How do you get a grip on a protein surface that is part greasy and part charged? The site in this work was mostly loops, with a little helix and strand, and its proline, valine, leucine and tyrosine side chains lay among aspartates and glutamates. A binder had to cover the hydrocarbon without leaving those acids stripped of water and short of partners.

The target was a pseudouridine synthase RsuA/RluA-like domain-containing protein from Candidatus Magasanikbacteria, and the binder was a nanobody. Every structure and binding outcome here was computed, not measured.

Here is the target sequence: METKPQKNPKIYIALNKPVDYSVSTDGEQNLLVSDLIIKENYAGNYNKDLNAKDYFINAPDKDSEGLAILTNDQGASAWFARLYCEYELTIGRPLIRDAKKVLEAGMNIDGEFFPGIKIKREFNKGKRTIITINLKGKETRIRRMFGRLGYNISIIRRTKIGKLKLGTLPVGKWQLAKKEEVV

And here is the starting nanobody: QVQLVESGGGSVQAGGSLRLSCAASGSTSRIAMMGWFRQAPGKEREGVAALILHVRKTYYADSVKGRFTVSLDNAKNTVYLQMNSLKPEDTALYYCAASDRAPKNLLEPENYAYWGQGTQVTVSA

A model of the two together, with the target as the first chain:
Amino acid sequence: METKPQKNPKIYIALNKPVDYSVSTDGEQNLLVSDLIIKENYAGNYNKDLNAKDYFINAPDKDSEGLAILTNDQGASAWFARLYCEYELTIGRPLIRDAKKVLEAGMNIDGEFFPGIKIKREFNKGKRTIITINLKGKETRIRRMFGRLGYNISIIRRTKIGKLKLGTLPVGKWQLAKKEEVV
Amino acid sequence: QVQLVESGGGSVQAGGSLRLSCAASGSTSRIAMMGWFRQAPGKEREGVAALILHVRKTYYADSVKGRFTVSLDNAKNTVYLQMNSLKPEDTALYYCAASDRAPKNLLEPENYAYWGQGTQVTVSA
């Protein structure tokens, strides 16, 4: 009779990452995304203890905020790479029509082509404009593309990874998710 | 904007205790850290204790370690400073401060964007 080795259950963590937290240290930053996975930050009725020490992490950049995923799923790097993410950007003025066209068509910056960013919504709120975008790949191109066009972004918040929405998850809190809620 | 209101100051004899409170209101969801500072007459403002909110890490000046404890009540958006074994040299105007950034040096006043009005603590010999 053949017995299968026991497997650790695959766990998927959704986190609302605050600004200033990084995935890894560069020797200058002591605030790690993994440090937020403590029972006091669980967004459930009761504290939940979970050790996420060696998990795969994909999180907004240090100066950005919002939805992050942590998981012990060893395939996560591969399936995450195929996902589109949504971001909300706060800028100081509305996008002019020509800027929107350039962002959606793609841009050459310093000899490198940056693929277009889909603009899903634009909403003006007082002196601020909230832009919802969808993109695949590295977040860092967002600031470069908008900055090239003269738009300084004060807030970048990731609101969706694949099918998984940030929803009402409070800043700094985490909850469990299922792979099928993401992919 | 964040508004900070301190309370709980007063006069006490050496060896006594006081608990200071700092209630935060306004746009508080982005606050990353809170700190307590103090300023005695003729001296510069100095850091006393700090709390990084989301990881609940606390830091203390050497002069108050073991005597002062900072804590957080998330439900009330309130940070406390429990001060025990008070000494006359603890006499000062105590300020609560907050930042929407969490830089490495938590006890430096220049790293805090929002300040309360202060509450006086007087410790008599």

Residues were numbered sequentially along each chain, not by an antibody scheme. Each mutant was compared with the parent sequence, meaning the best design up to that point.

We began in the nanobody's CDR2, with isoleucine in place of His54. The histidine had rested against the target's Pro18, Val171 and Gly172 and shared a backbone hydrogen bond with its Asn41. This mutant ranked far lower, and no reliable binding pose emerged. Isoleucine is hydrophobic, but its branched shape was probably a poor substitute for a flat ring.

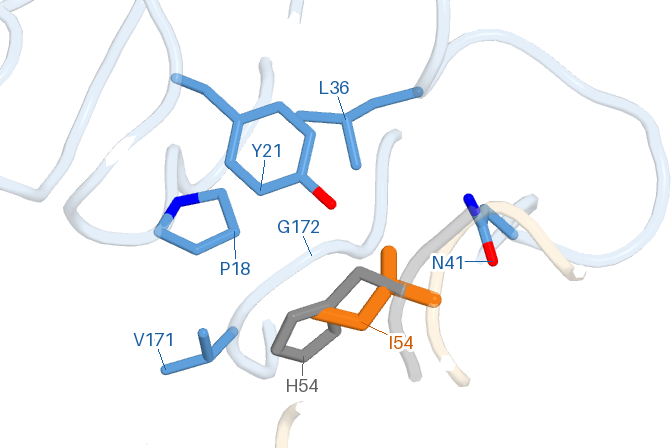
Isoleucine (orange) in place of His54 (gray), with target residues in blue, including Pro18, Val171 and Gly172. Dashes in these pictures mark polar contacts in a single prediction; only those that persist from model to model count as bonds in the text.

Next came serine in place of that same His54, together with threonine in place of Arg30, a CDR1 residue salt-bridged to the target's Glu65. The pair ranked far lower, again without a trustworthy pose. A ring and a charge had gone at once, and either loss could have been responsible.

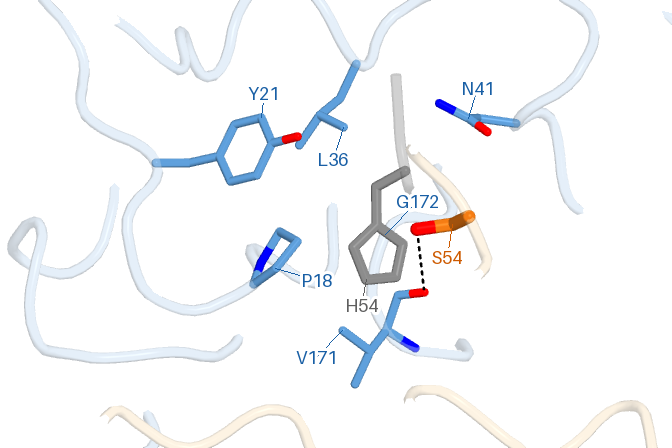
Serine in place of His54, near the target's Pro18, Asn41, Val171 and Gly172.

Over in CDR3, we had valine in place of Arg101, which had lain against the target's Val19 and Asp20 and formed salt bridges with Asp20 and Asp63. It ranked far below the parent sequence, and the complex could not be modelled with confidence. Presumably this acidic patch needed the arginine's reach and positive charge.

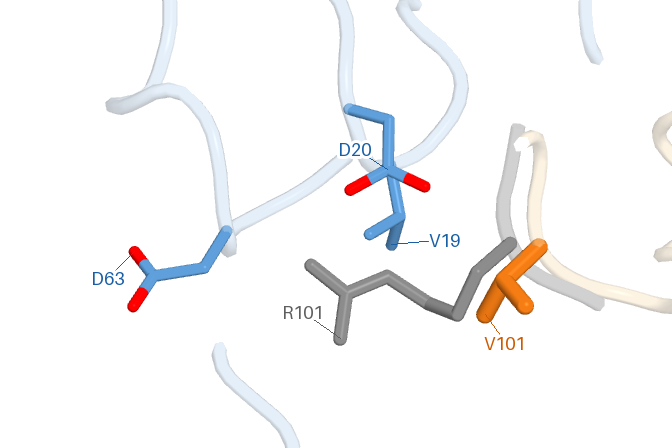
Valine in place of Arg101, with the target's Val19, Asp20 and Asp63.

Another mutant combined proline in place of Arg30, the partner of the target's Glu65, with leucine in place of Val55, which sat on the target's Tyr21, Asp35 and Leu36. It ranked lower. The leucine kept the valine's neighbors, but the proline made no lasting contact, and the nanobody's Arg101 lost its salt bridge to Asp20. New contacts elsewhere, with the target's Tyr21 and Leu31, apparently did not make up for the weakened charge pairing.

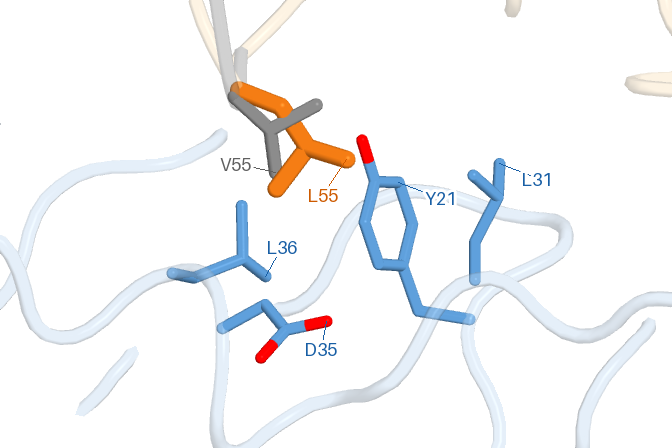
Leucine in place of Val55, among the target's Tyr21, Leu31, Asp35 and Leu36.

What about threonine in place of Arg56? This CDR2 arginine lay close to a like charge, the target's Lys173. The mutation ranked lower. Threonine found no stable partner, and the nanobody's Val55 slipped off the target's Leu36, although its Leu53 gained a backbone hydrogen bond to Tyr21. The arginine may have been contributing more than its repulsion cost.

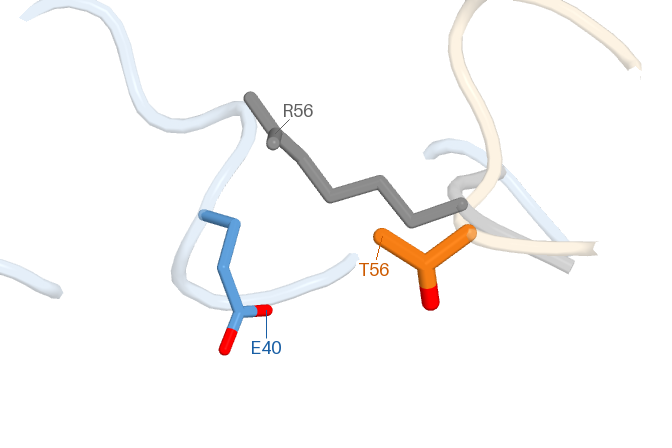
Threonine in place of Arg56, shown with the target's Glu40.

Then came leucine in place of Ile52, a CDR2 residue that leaned on the target's Leu31. This mutant ranked higher and became the parent sequence. The leucine only grazed Leu31, so the contacts did not explain the gain. Perhaps moving the side-chain branch away from the backbone eased the loop.

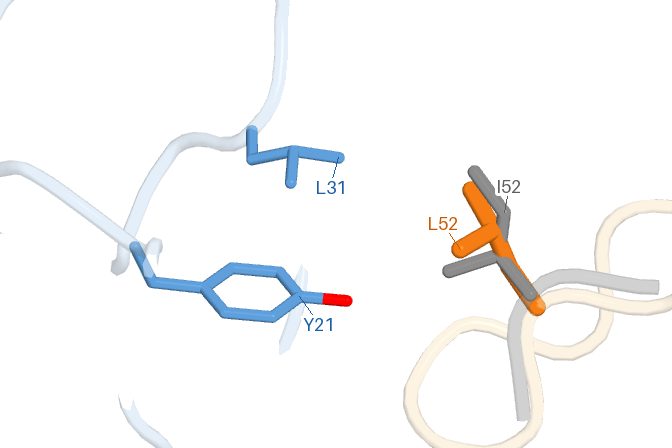
Leucine in place of Ile52, beside the target's Tyr21 and Leu31.

On that background we had tyrosine in place of His54, over the target's Pro18, Val171 and Gly172, and tyrosine in place of Pro103, a CDR3 residue with no regular contact. The combination ranked higher, and both mutations were carried forward. Tyr54 kept the histidine's contacts and also reached the target's Tyr21 and Leu36, while Tyr103 brushed Leu31. The nanobody's Arg56 settled onto the target's Ile38 and its Lys104 onto Leu31, though Arg101 left Val19. A larger ring plausibly filled the hydrophobic patch better, but the credit could not be divided between the tyrosines.

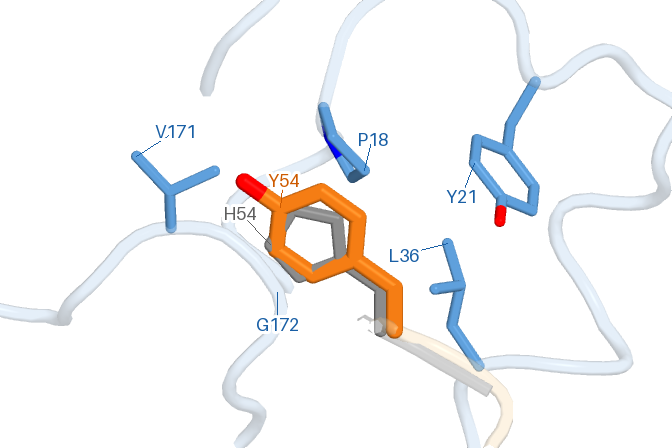
Tyrosine in place of His54, with the target's Pro18, Tyr21, Leu36, Val171 and Gly172.

The following mutant had leucine in place of Val55, on the target's Tyr21, Asp35 and Leu36, and aspartate in place of Arg56, which by now lay against the target's Ile38 and Glu40. Together they ranked far lower. The leucine again held the same neighbors, while the aspartate had no consistent contact. A short acid near Glu40 was a likely liability, though the bulkier leucine may have contributed.

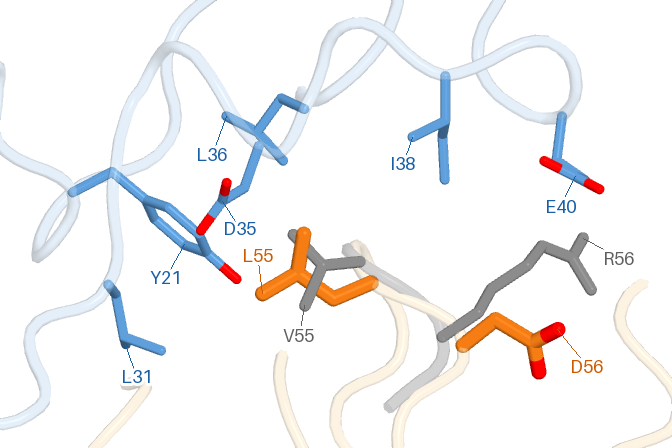
Leucine in place of Val55 and aspartate in place of Arg56, near the target's Tyr21, Asp35, Leu36, Ile38 and Glu40.

Now consider lysine in place of Tyr54, the ring that spanned the target's Pro18, Tyr21, Leu36, Val171 and Gly172. That single change ranked far lower. Only the backbone hydrogen bond with Asn41 survived at this position, and the nanobody's Lys104 let go of the target's Leu31. A flexible, charged chain seemingly could not cover that surface as a ring did.

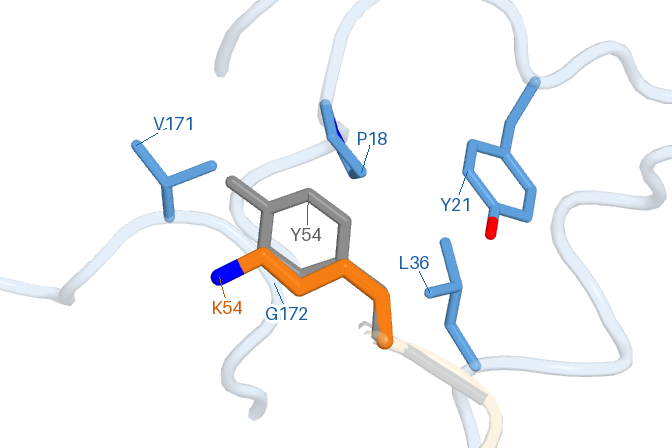
Lysine in place of Tyr54, with the target's Pro18, Tyr21, Leu36, Val171 and Gly172.

We then had isoleucine in place of Leu52, which lightly touched the target's Tyr21 and Leu31, and proline in place of Ala102, which shared a backbone hydrogen bond with the target's Asp20. The result ranked far lower and gave no dependable pose. Proline lacks an amide hydrogen and restricts the backbone, so it may have broken that bond, but the mutant also undid the earlier gain at position 52.

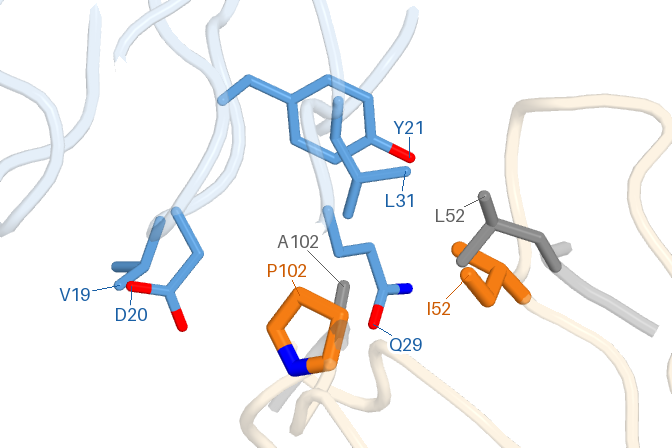
Proline in place of Ala102 and isoleucine in place of Leu52, near the target's Asp20, Tyr21 and Leu31.

Next were phenylalanine in place of Tyr54, on the patch around the target's Pro18, and phenylalanine in place of Lys104, which lay along the target's Gln29 and Leu31. This design ranked lower. Phe54 reproduced all the tyrosine's contacts, whereas Phe104 kept only Gln29. The cost could have come from the missing hydroxyl or from the loss of the lysine.

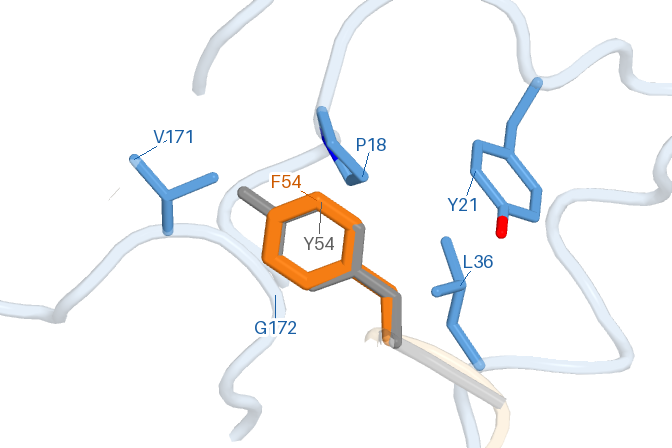
Phenylalanine in place of Tyr54, against the target's Pro18, Tyr21, Leu36, Val171 and Gly172.

Isoleucine in place of Leu52, at the edge of the target's Tyr21 and Leu31, appeared again, now with phenylalanine in place of Val55, the residue on Tyr21, Asp35 and Leu36. They ranked far lower, and no convincing pose was found. The ring may have been too large for the valine's space, although the isoleucine probably shared the blame.

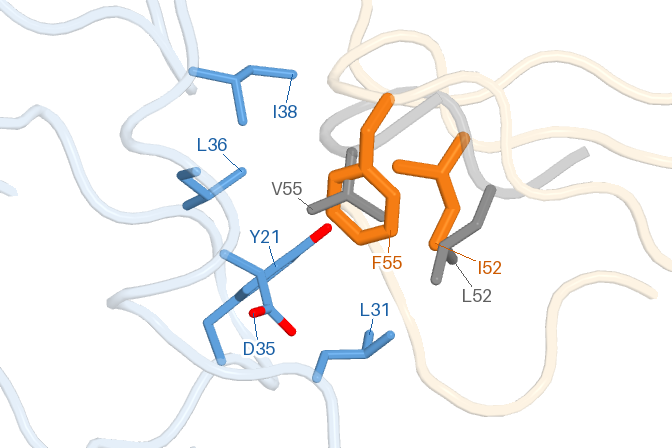
Phenylalanine in place of Val55 and isoleucine in place of Leu52, with the target's Tyr21, Leu31, Asp35 and Leu36.

With histidine in place of Leu52, and those same light contacts at stake, the ranking hardly moved, and the parent sequence stayed. The histidine packed against the target's Leu31 as the nanobody's Lys104 lost it, so one contact may simply have replaced another.

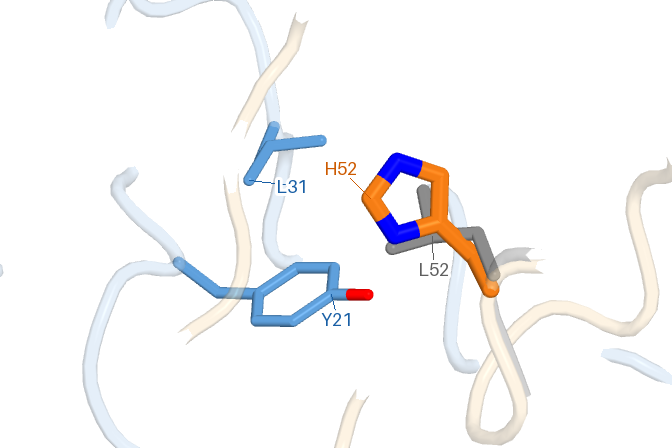
Histidine in place of Leu52, next to the target's Tyr21 and Leu31.

Then we had threonine in place of Val55, on the target's Tyr21, Asp35 and Leu36, and arginine in place of Asp100, a CDR3 residue with no persistent target contact. This pair ranked higher and became the parent sequence. Threonine kept the valine's contacts, and the arginine likewise found no steady partner. A hydroxyl on a valine-sized side chain may have suited the neighboring Asp35, and the charge reversal may have suited an acidic site, but neither mutation was tested alone.

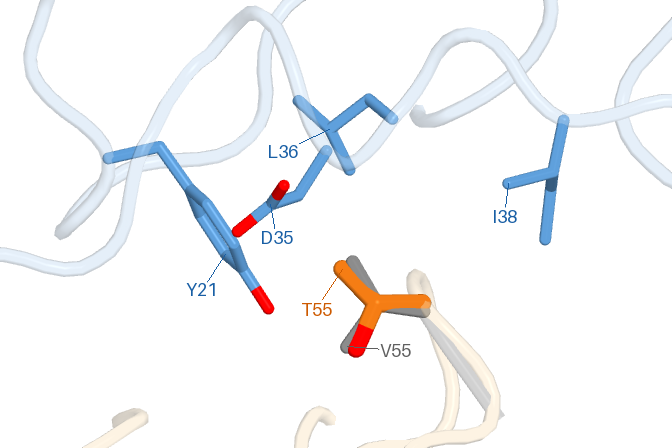
Threonine in place of Val55, with the target's Tyr21, Asp35, Leu36 and Ile38.

Another pairing put isoleucine in place of Met33, a CDR1 residue without a stable target contact, and aspartate in place of Leu52, now resting on the target's Leu31. It ranked about level with the parent sequence and was not kept. Ile33 also stayed out of contact, while Asp52 hydrogen-bonded to the target's Tyr21 and the nanobody's Ala102 moved against that ring. Meanwhile its Thr55 lost Tyr21 and Leu36, and its Lys104 lost Gln29. Gains and losses seemed to cancel.

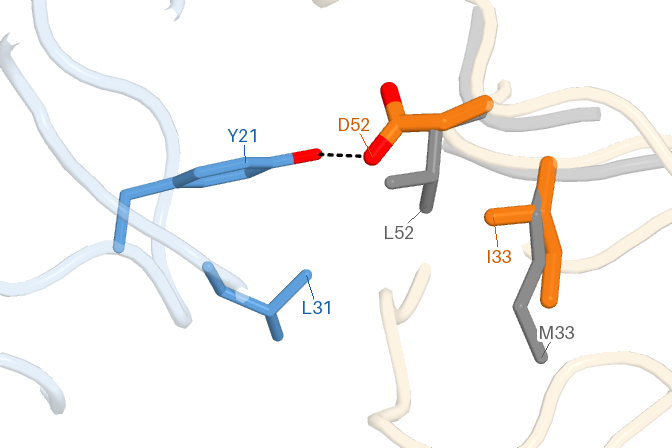
Aspartate in place of Leu52 and isoleucine in place of Met33, shown with the target's Tyr21 and Leu31.

We also had threonine in place of Tyr54, then covering the target's Pro18, Tyr21, Val171 and Gly172, with asparagine in place of Lys104, which touched the target's Gln29. The mutant ranked far lower. Thr54 kept the Asn41 bond and added one to Tyr21, and Asn104 formed a backbone hydrogen bond with the target's Asn30. But the ring's packing was gone, and the nanobody's Arg56 left the target's Glu40. The new hydrogen bonds, and fresh packing on Asn30 and Leu31, probably could not replace the aromatic contact.

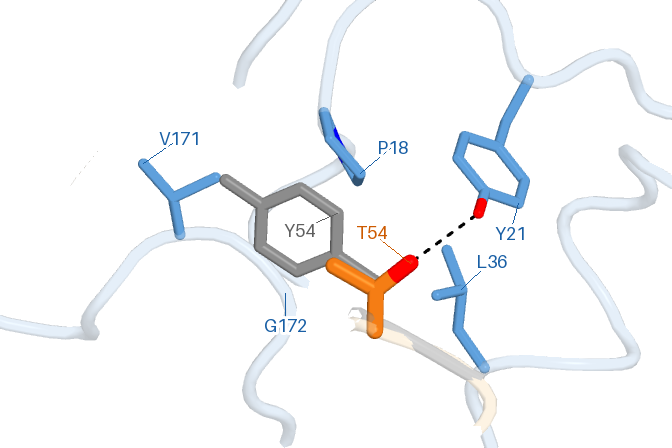
Threonine in place of Tyr54, with the target's Pro18, Tyr21, Leu36, Val171 and Gly172.

The best design overall therefore carried Leu52, Tyr54, Thr55, Arg100 and Tyr103. It ranked far higher than the starting nanobody, and its interface was predicted with confidence.

Here is its sequence: QVQLVESGGGSVQAGGSLRLSCAASGSTSRIAMMGWFRQAPGKEREGVAALLLYTRKTYYADSVKGRFTVSLDNAKNTVYLQMNSLKPEDTALYYCAASRRAYKNLLEPENYAYWGQGTQVTVSA

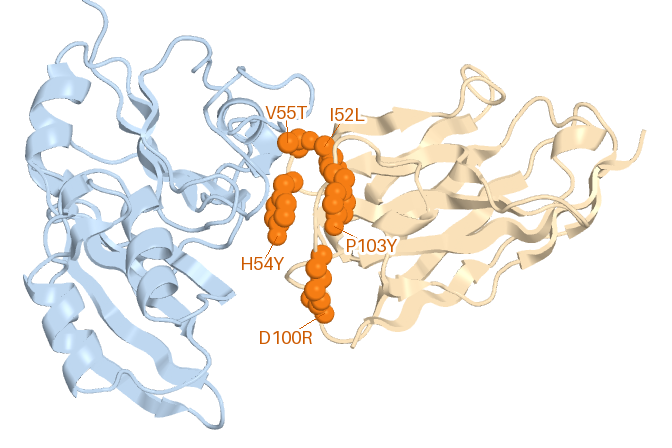
The final complex, with the target in pale blue, the nanobody in pale orange and the side chains that differ from the start as orange spheres.

So what did this target want? The predictions favored an aromatic ring at nanobody position 54, with tyrosine in the best design, laid over the target's Pro18, Tyr21, Val171 and Gly172. Beside it they favored a compact residue at 55, threonine or valine, against the target's Tyr21, Asp35 and Leu36. Position 52, near the target's Leu31, was more forgiving: leucine, histidine and, with a second mutation, aspartate fared alike, while isoleucine fared worse.

Around that core, the predictions favored long, positively charged side chains. In the final model the nanobody's Arg101 paired with the target's Asp20, Arg30 with Glu65, and Lys57, which was never varied, with Asp35. Its Arg56 lay on the target's Ile38 and Glu40, its Lys104 lay on Gln29, and Ala102 kept its backbone hydrogen bond with Asp20.

The clearest things to avoid were losing the ring at 54 and giving up the arginine at 101 or 56. On evidence from paired mutations only, the predictions also argued against replacing Arg30 or Lys104, adding bulk at 55, and putting proline at 102.